Working through mutations in a nanobody against an OmpR/PhoB-type domain

The target, an OmpR/PhoB-type domain-containing protein from Acidobacteriota: MPKSYSFGDFTIDLDRGCLVRAGEEVKLRPKVYEALKYLIENNNRLVSKEELIRAIWPASFVTDDSLVQCLVEVRRALGDEAQRCIKTVPRRGYMFIAEVNRVSLPRFDETSPVTLLSRSNQRSYRLP

The starting nanobody, numbered sequentially along its chain: QVQLQESGGGLVQAGGSLRLSCAAAGRTDSIVKMGWFRQAPGKEREFVGTMWSSDGSTYYADSVKGRFIISRDNAKNTVYLQMNSLKPEDTAVYYCAAQTKDPYTGRFDVYWGQGTQVTVSS

Computed backbone of the complex, before any changes:
């Protein structure tokens, strides 16, 4: 499991459950944080409105306005008015498109000094 | 564009069982999930449980897990709440809810029934 995700000036600190920009916490309502986290965890694919609602509001019945307001707040926190991080796919859903870097436990590879010296800009994390 | 009608409420002794029904009419093909809420006097409406139309998966409030079971009859557009091992604290007006997705706009809406009273006596 990754400890954090980074994109642009931002970090999602999974242990603290918060969004951080330049070392300072950006306050988010819990549902807004969960929406952002879910989109990042499922980046570069369409996340439908149904999927988001099932993930974020399992115990609630919400209107479209609730989902839209969460995305407005996410975008405001990211300064994402131009949709450079989150793309809206009209009537269907959303896709997180910014490049995400994952901080995970180091993968130890004893056989290749080049591998150890190369920074992998991989977003995937395989195992804690 | 969905109408919901609950039925099956009544008076029951503690430890007993009761089955509620919620019949849906109208644009029922737009329903993505149906579920149950309840409201005791002087309290806010609280979640009981839900069933997703796509796969029949369910989710329940902790206070009713293992005692209440949601099921459905798709031919009748009806969802049921089987309430077992009833307790006096289950006394409430029970409301059916449906969440819809408009097939043309993609917008979500929520519809509610009028409620049915369940009273559990000790």
């Amino acid at each position: 499991m990754p400890k954090s995700y980074s994109f642009g000036d931002f970090t999602i600190d999974l242990d603290r459950g918060c969004l951080v920009r330049a070392g300072e916490e950006v306050k988010l309502r819990p549902k807004v944080y969960e929406a952002l986290k879910y989109l990042i965890e499922n980046n570069n694919r369409l996340v439908s409105k149904e999927e988001l609602i099932r993930a974020i509001w399992p115990a609630s019945f919400v209107t479209d306005d609730s989902l839209v307001q969460c995305l407005v707040e996410v975008r405001r926190a990211l300064g994402d008015e131009a949709q450079r991080c989150i793309k809206t796919v009209p009537r269907r859903g959303y896709m997180f498109i910014a490049e995400v870097n994952r901080v995970s436990l180091p993968r130890f590879d004893e056989t290749s000094p080049v591998t150890l010296l190369s920074r992998s800009n991989q977003r995937s994390y395989r195992l804690p | 564009q969905v109408q919901l009608q609950e039925s099956g409420g009544g008076l029951v002794q503690a430890g007993g069982s009761l089955r509620l029904s919620c019949a849906a009419a109208g644009r029922t093909d737009s329903i993505v999930k149906m579920g149950w809420f309840r409201q005791a006097p002087g309290k806010e409406r609280e979640f009981v449980g839900t069933m997703w139309s796509s796969d029949g998966s369910t989710y329940y409030a902790d206070s009713v897990k293992g005692r209440f079971i949601i099921s459905r009859d798709n031919a009748k557009n009806t969802v049921y709440l089987q309430m077992n091992s009833l307790k006096p604290e289950d006394t409430a007006v029970y409301y059916c809810a449906a969440q819809t997705k408009d097939p043309y706009t993609g917008r979500f809406d929520v519809y509610w029934g009028q409620g049915t009273q369940v009273t559990v006596s000790s």

The site includes the target's helical residues Lys49, Glu50, Ile53, Arg54, Asp64, Asp65 and Leu67, its loop from Trp57 to Thr63, and its Arg91. Below, target residues are marked as such; all others are the binder's. Every structure and change in binding here is computed, not measured. Each mutant is built on and compared with the working design, the best so far.

Is Val110Ala predicted to improve on the starting design?

Result: No, they are roughly equal. In CDR3, valine rests against target Phe61, Val62 and Thr63, while alanine reaches only Phe61. The lost contacts appear to matter little. Val110 stays.

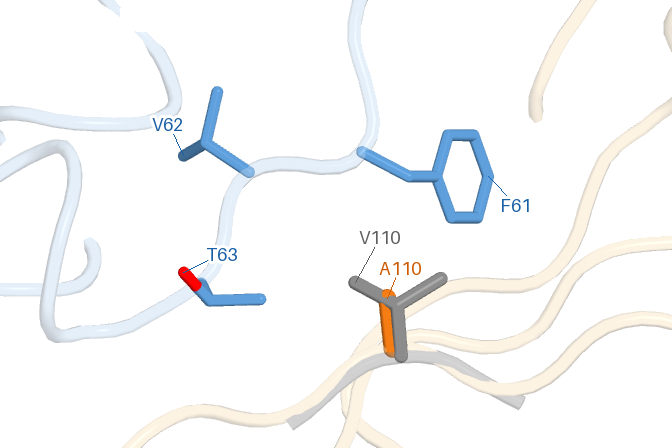
Val110Ala beside target Phe61, Val62 and Thr63, with the old side chain gray, the new one orange and target residues blue. In every panel, a dashed line is a polar contact in that particular model; the text follows the consensus of the predictions, so the two can differ.

Is predicted binding lower or higher after Tyr59Phe/Thr105Gln?

Result: Neither; it is essentially the same. Without its hydroxyl, the CDR2 ring still lies against target Pro58 and Ala59. In CDR3, Gln105 gives up threonine's faint contact with target Arg91, and Gly106 loses its backbone hydrogen bond to target Lys49. Neither mutation is kept.

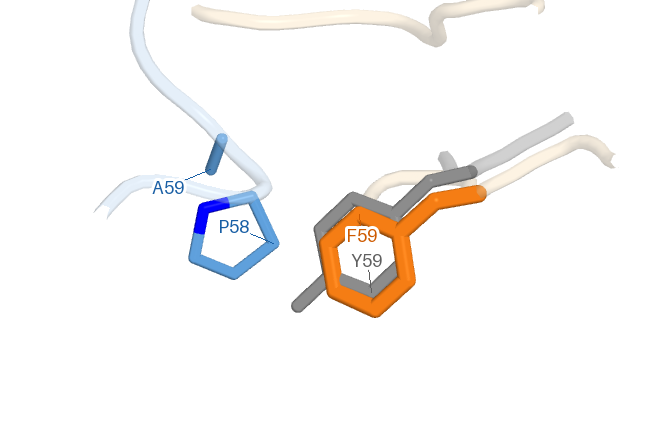
Tyr59Phe with target Pro58 and Ala59.

Does Thr50Ser sacrifice predicted binding strength?

Result: No, it improves. This CDR2 position contacts target Phe61 either way, but Trp52 now meets target Glu50, and Ser54 hydrogen-bonds to target Arg54. Removing a methyl group may let the loop settle more closely. Ser50 enters the working design.

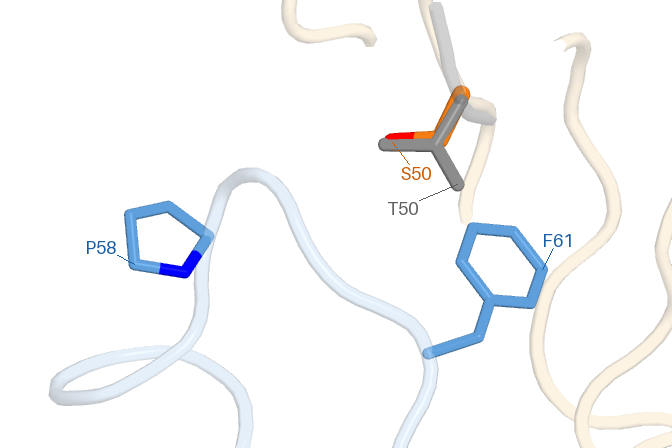
Thr50Ser with target Pro58 and Phe61.

Is Gln99Asn/Phe108His in CDR3 worth making?

Result: Probably not; binding is predicted to fall. Asn99 still touches target Phe61 and hydrogen-bonds to the target's Val62 backbone. His108 adds hydrogen bonding to target Asp64 but packs against neither it nor target Glu50, and Arg107 loses its salt bridge to target Asp64. A polar ring may suit this partly hydrophobic patch poorly, though either mutation could be responsible. Both are dropped.

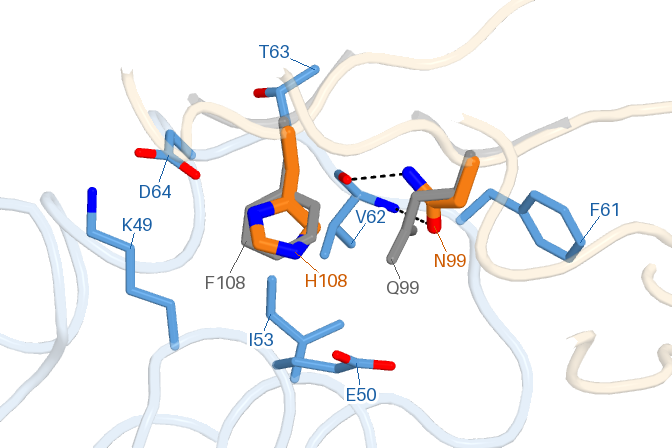
Gln99Asn/Phe108His with target Lys49, Glu50, Ile53 and Phe61 through Asp64.

Is Ser50Val/Thr105Ser expected to be beneficial, detrimental or neutral?

Result: Detrimental. Val50 still meets target Phe61, and Ser105 still grazes target Arg91. However, the contacts that arrived with Ser50 vanish, as does a salt bridge from Arg107 to target Asp65. Valine branches like threonine, so crowding at position 50 is plausible, although it is not tested alone. The mutant is set aside.

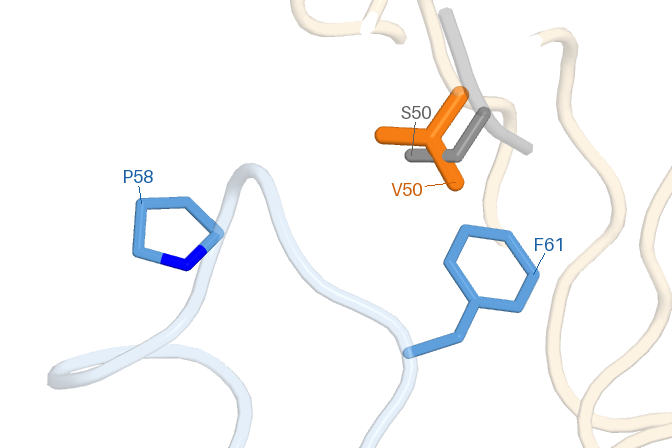
Ser50Val with target Pro58 and Phe61.

Would Gly106Gln be a predicted improvement on the working design?

Result: No, it is about level. This CDR3 position trades a backbone hydrogen bond to target Lys49 for packing against target Arg91, while Ser57 replaces Ser54 in bonding to target Arg54. The exchanges may cancel. Gly106 remains.

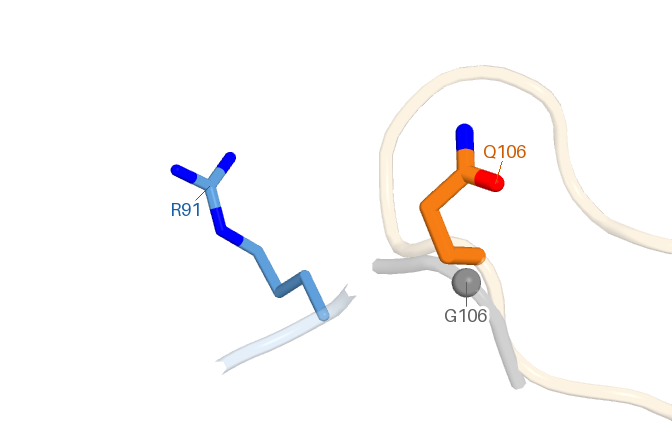
Gly106Gln with target Arg91.

Does computed binding go down or up with Phe108Leu/Val110Leu?

Result: Up. Leu108 leaves target Glu50 and Thr63 but keeps target Lys49, Ile53 and Asp64, reaches target Leu67, and adds hydrogen bonding from its backbone to target Asp64. Leu110 holds target Phe61 but not Val62, and Arg107 loses its bridge to target Asp65. A flexible aliphatic chain may fit between target Ile53 and Leu67 better than a ring, but the credit belongs to the pair. Both are carried forward.

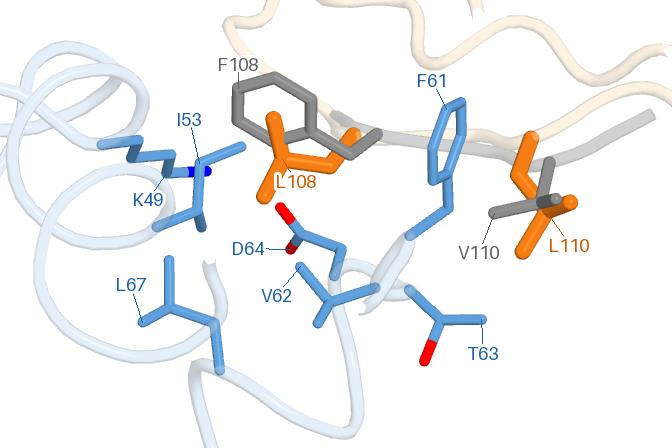
Phe108Leu/Val110Leu with target Lys49, Ile53, Phe61 through Asp64, and Leu67.

Does Ala97Leu/Tyr104Trp cost any predicted strength?

Result: Yes, a great deal. Both CDR3 positions keep their partners, 97 touching target Phe61 and 104 hydrogen-bonding through its backbone to target Arg91. Yet Gln99 loses target Ile53, and Leu108 loses target Leu67. Extra bulk beside target Phe61 could be displacing CDR3, although tryptophan may contribute. Neither is kept.

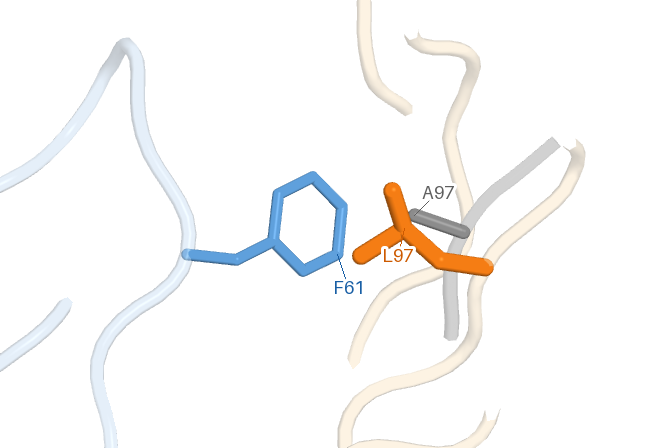
Ala97Leu with target Phe61.

Is Leu108Ile worth a try?

Result: Probably not; a large fall in binding is predicted. Isoleucine preserves the backbone hydrogen bonding with target Asp64 but touches target Thr63 instead of Leu67, while Trp52 and Gln99 both lose target Ile53. These side chains are isomers, so shape is the likely cause: branching next to the backbone seems to fit badly. Leu108 stays.

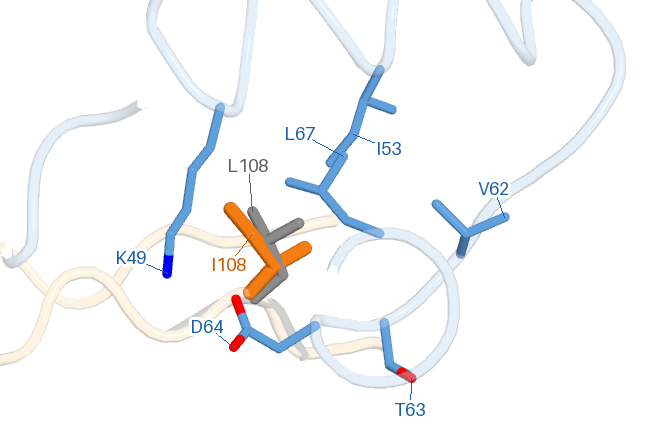
Leu108Ile with target Lys49, Ile53, Val62, Thr63, Asp64 and Leu67.

Which label fits the prediction for Ser57Met: beneficial, detrimental or neutral?

Result: Detrimental. Both side chains only brush target Arg54 from CDR2, and Tyr59 loses contact with target Ala59. Methionine adds bulk with no new packing, but the contacts explain little beyond that. Ser57 is retained.

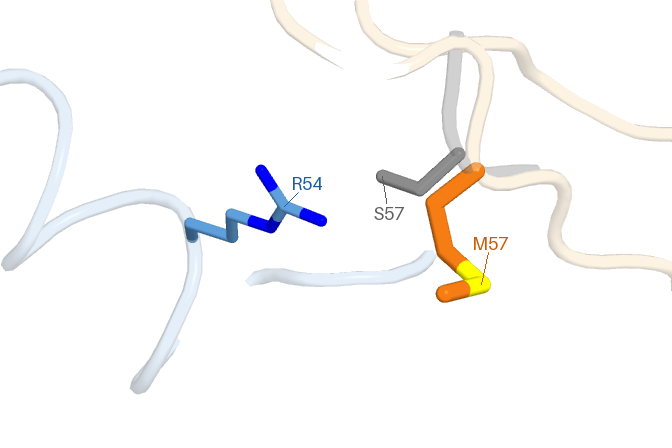
Ser57Met with target Arg54.

Is Gly35Ala/Thr105Lys predicted to surpass the working design?

Result: No, it is a large step backward. In CDR1, Ala35 presses on target Phe61, which glycine only skims, and Ser50 loses that ring. Lys105 finds no lasting partner, while Gln99 loses target Ile53 and Gly106 loses target Lys49. The new methyl may crowd target Phe61, or the lysine may be repelled by target Arg91. Both are discarded.

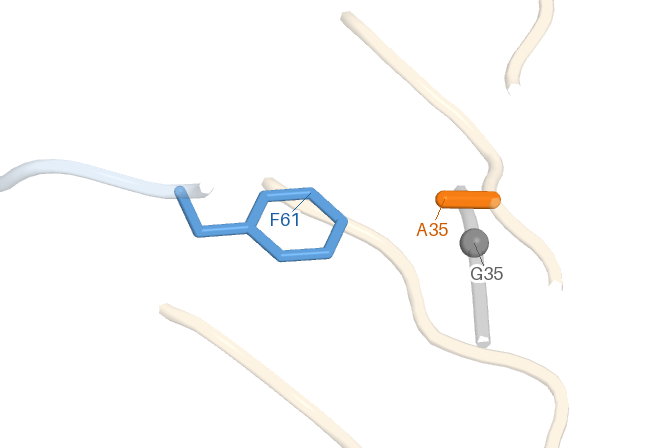
Gly35Ala with target Phe61.

Is modelled binding lower or higher after Lys33Arg?

Result: Higher. In CDR1, lysine lies against target Phe61 and hydrogen-bonds to the target's Ser60 backbone. Arginine does the same and also bonds to the target's Trp57 backbone. Its broad guanidinium group probably spans the loop's carbonyls better. Arg33 joins the working design.

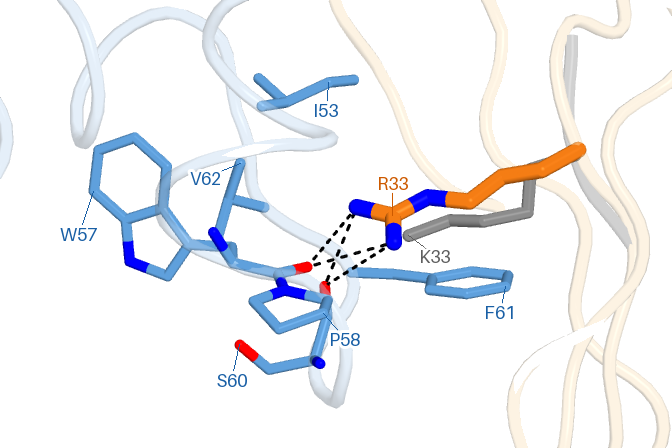
Lys33Arg with target Trp57, Ser60, Phe61 and their neighbors.

Does Arg33Thr give up predicted binding strength?

Result: Yes. Threonine still touches target Phe61 but appears too short to bond to the target's Trp57 and Ser60 backbone. Ser54 also loses target Arg54, and a salt bridge from Lys101 to target Glu50 does not make up the difference. Arg33 stays.

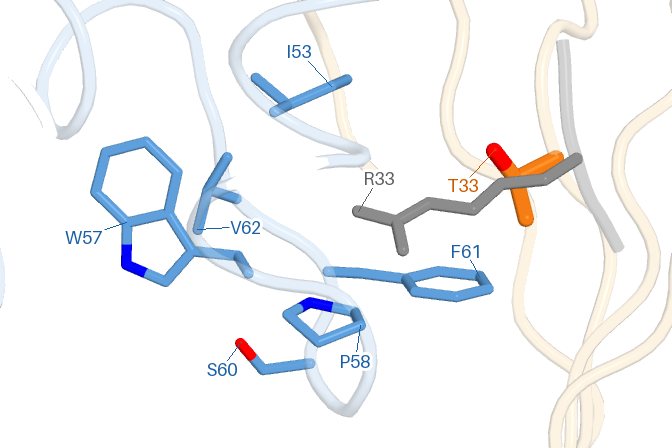
Arg33Thr with target Trp57, Ser60, Phe61 and their neighbors.

Would Val32Phe/Arg33His be worthwhile?

Result: Probably not; weaker binding is expected. Phe32 extends valine's contact with target Glu50 to target Ile53, which Gln99 loses. His33, like threonine, keeps target Phe61 but forfeits the hydrogen bonds to the loop. That shared loss is a likely cause, though phenylalanine's role is unresolved. Neither CDR1 mutation is adopted.

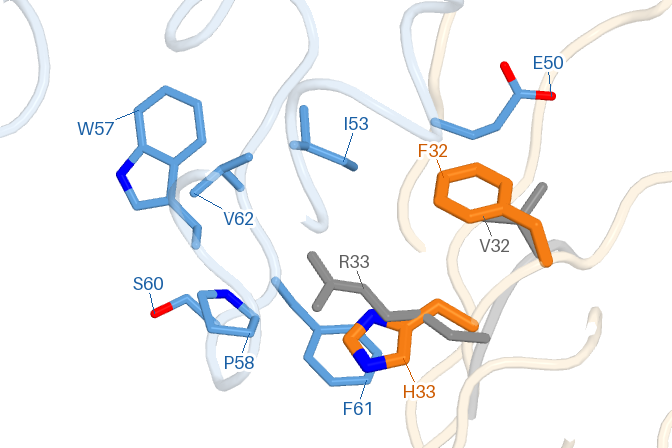
Val32Phe/Arg33His with target Glu50, Ile53, Trp57, Ser60 and Phe61.

Is the predicted effect of Asp55Ser/Leu110Val beneficial, detrimental or neutral?

Result: Neutral. In CDR2, Ser55 gives up the salt bridge to target Arg54, and Ser54 and Ser57 lose their hydrogen bonds to it. Lys101 gains a bridge to target Glu50, perhaps compensating. Leucine and valine at 110 both contact target Phe61 and Val62 here, hinting that the earlier paired gain owes more to Leu108. The working design is unchanged.

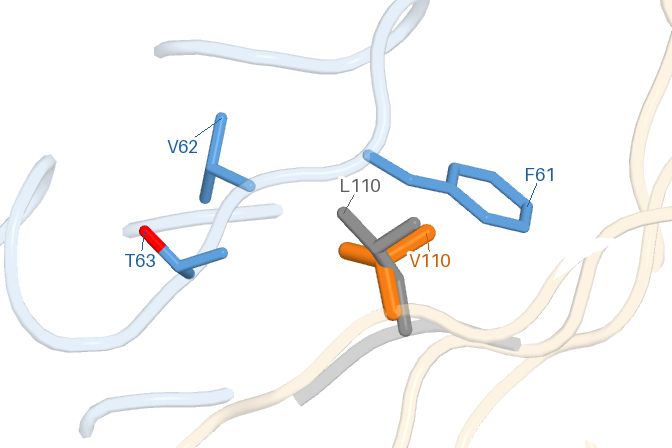
Leu110Val with target Phe61, Val62 and Thr63.

The best design carries Lys33Arg/Thr50Ser/Phe108Leu/Val110Leu and is predicted to bind far better than the start, with a confidently modelled interface.

Its sequence: QVQLQESGGGLVQAGGSLRLSCAAAGRTDSIVRMGWFRQAPGKEREFVGSMWSSDGSTYYADSVKGRFIISRDNAKNTVYLQMNSLKPEDTAVYYCAAQTKDPYTGRLDLYWGQGTQVTVSS

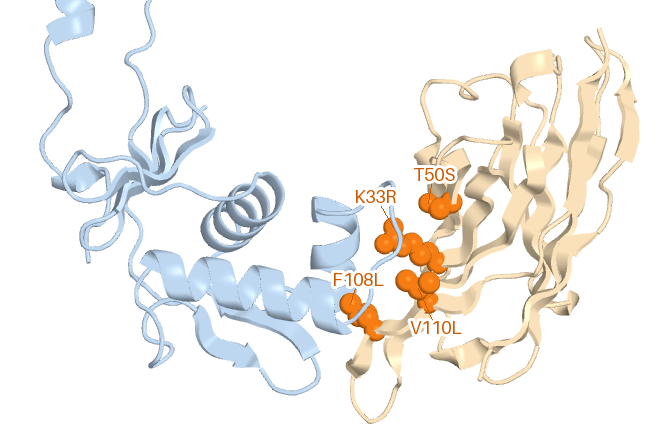
The final complex, target pale blue and binder pale orange, with side chains that differ from the start as orange spheres.

The predictions favor a binder that surrounds target Phe61 without crowding it, using Phe37, Gln99 and Leu110 alongside small residues: serine at 50 and, less certainly, glycine at 35 and alanine at 97. They favor arginine at 33 to reach the target's Trp57 and Ser60 backbone, and leucine at 108 to fit against target Ile53 and Leu67 while its backbone bonds to target Asp64. Position 110 appears tolerant, and the polar contacts to target Arg54 seem replaceable. They disfavor shorter side chains at 33, isoleucine at 108, methionine at 57 and, probably, added bulk at 35, 50 or 97.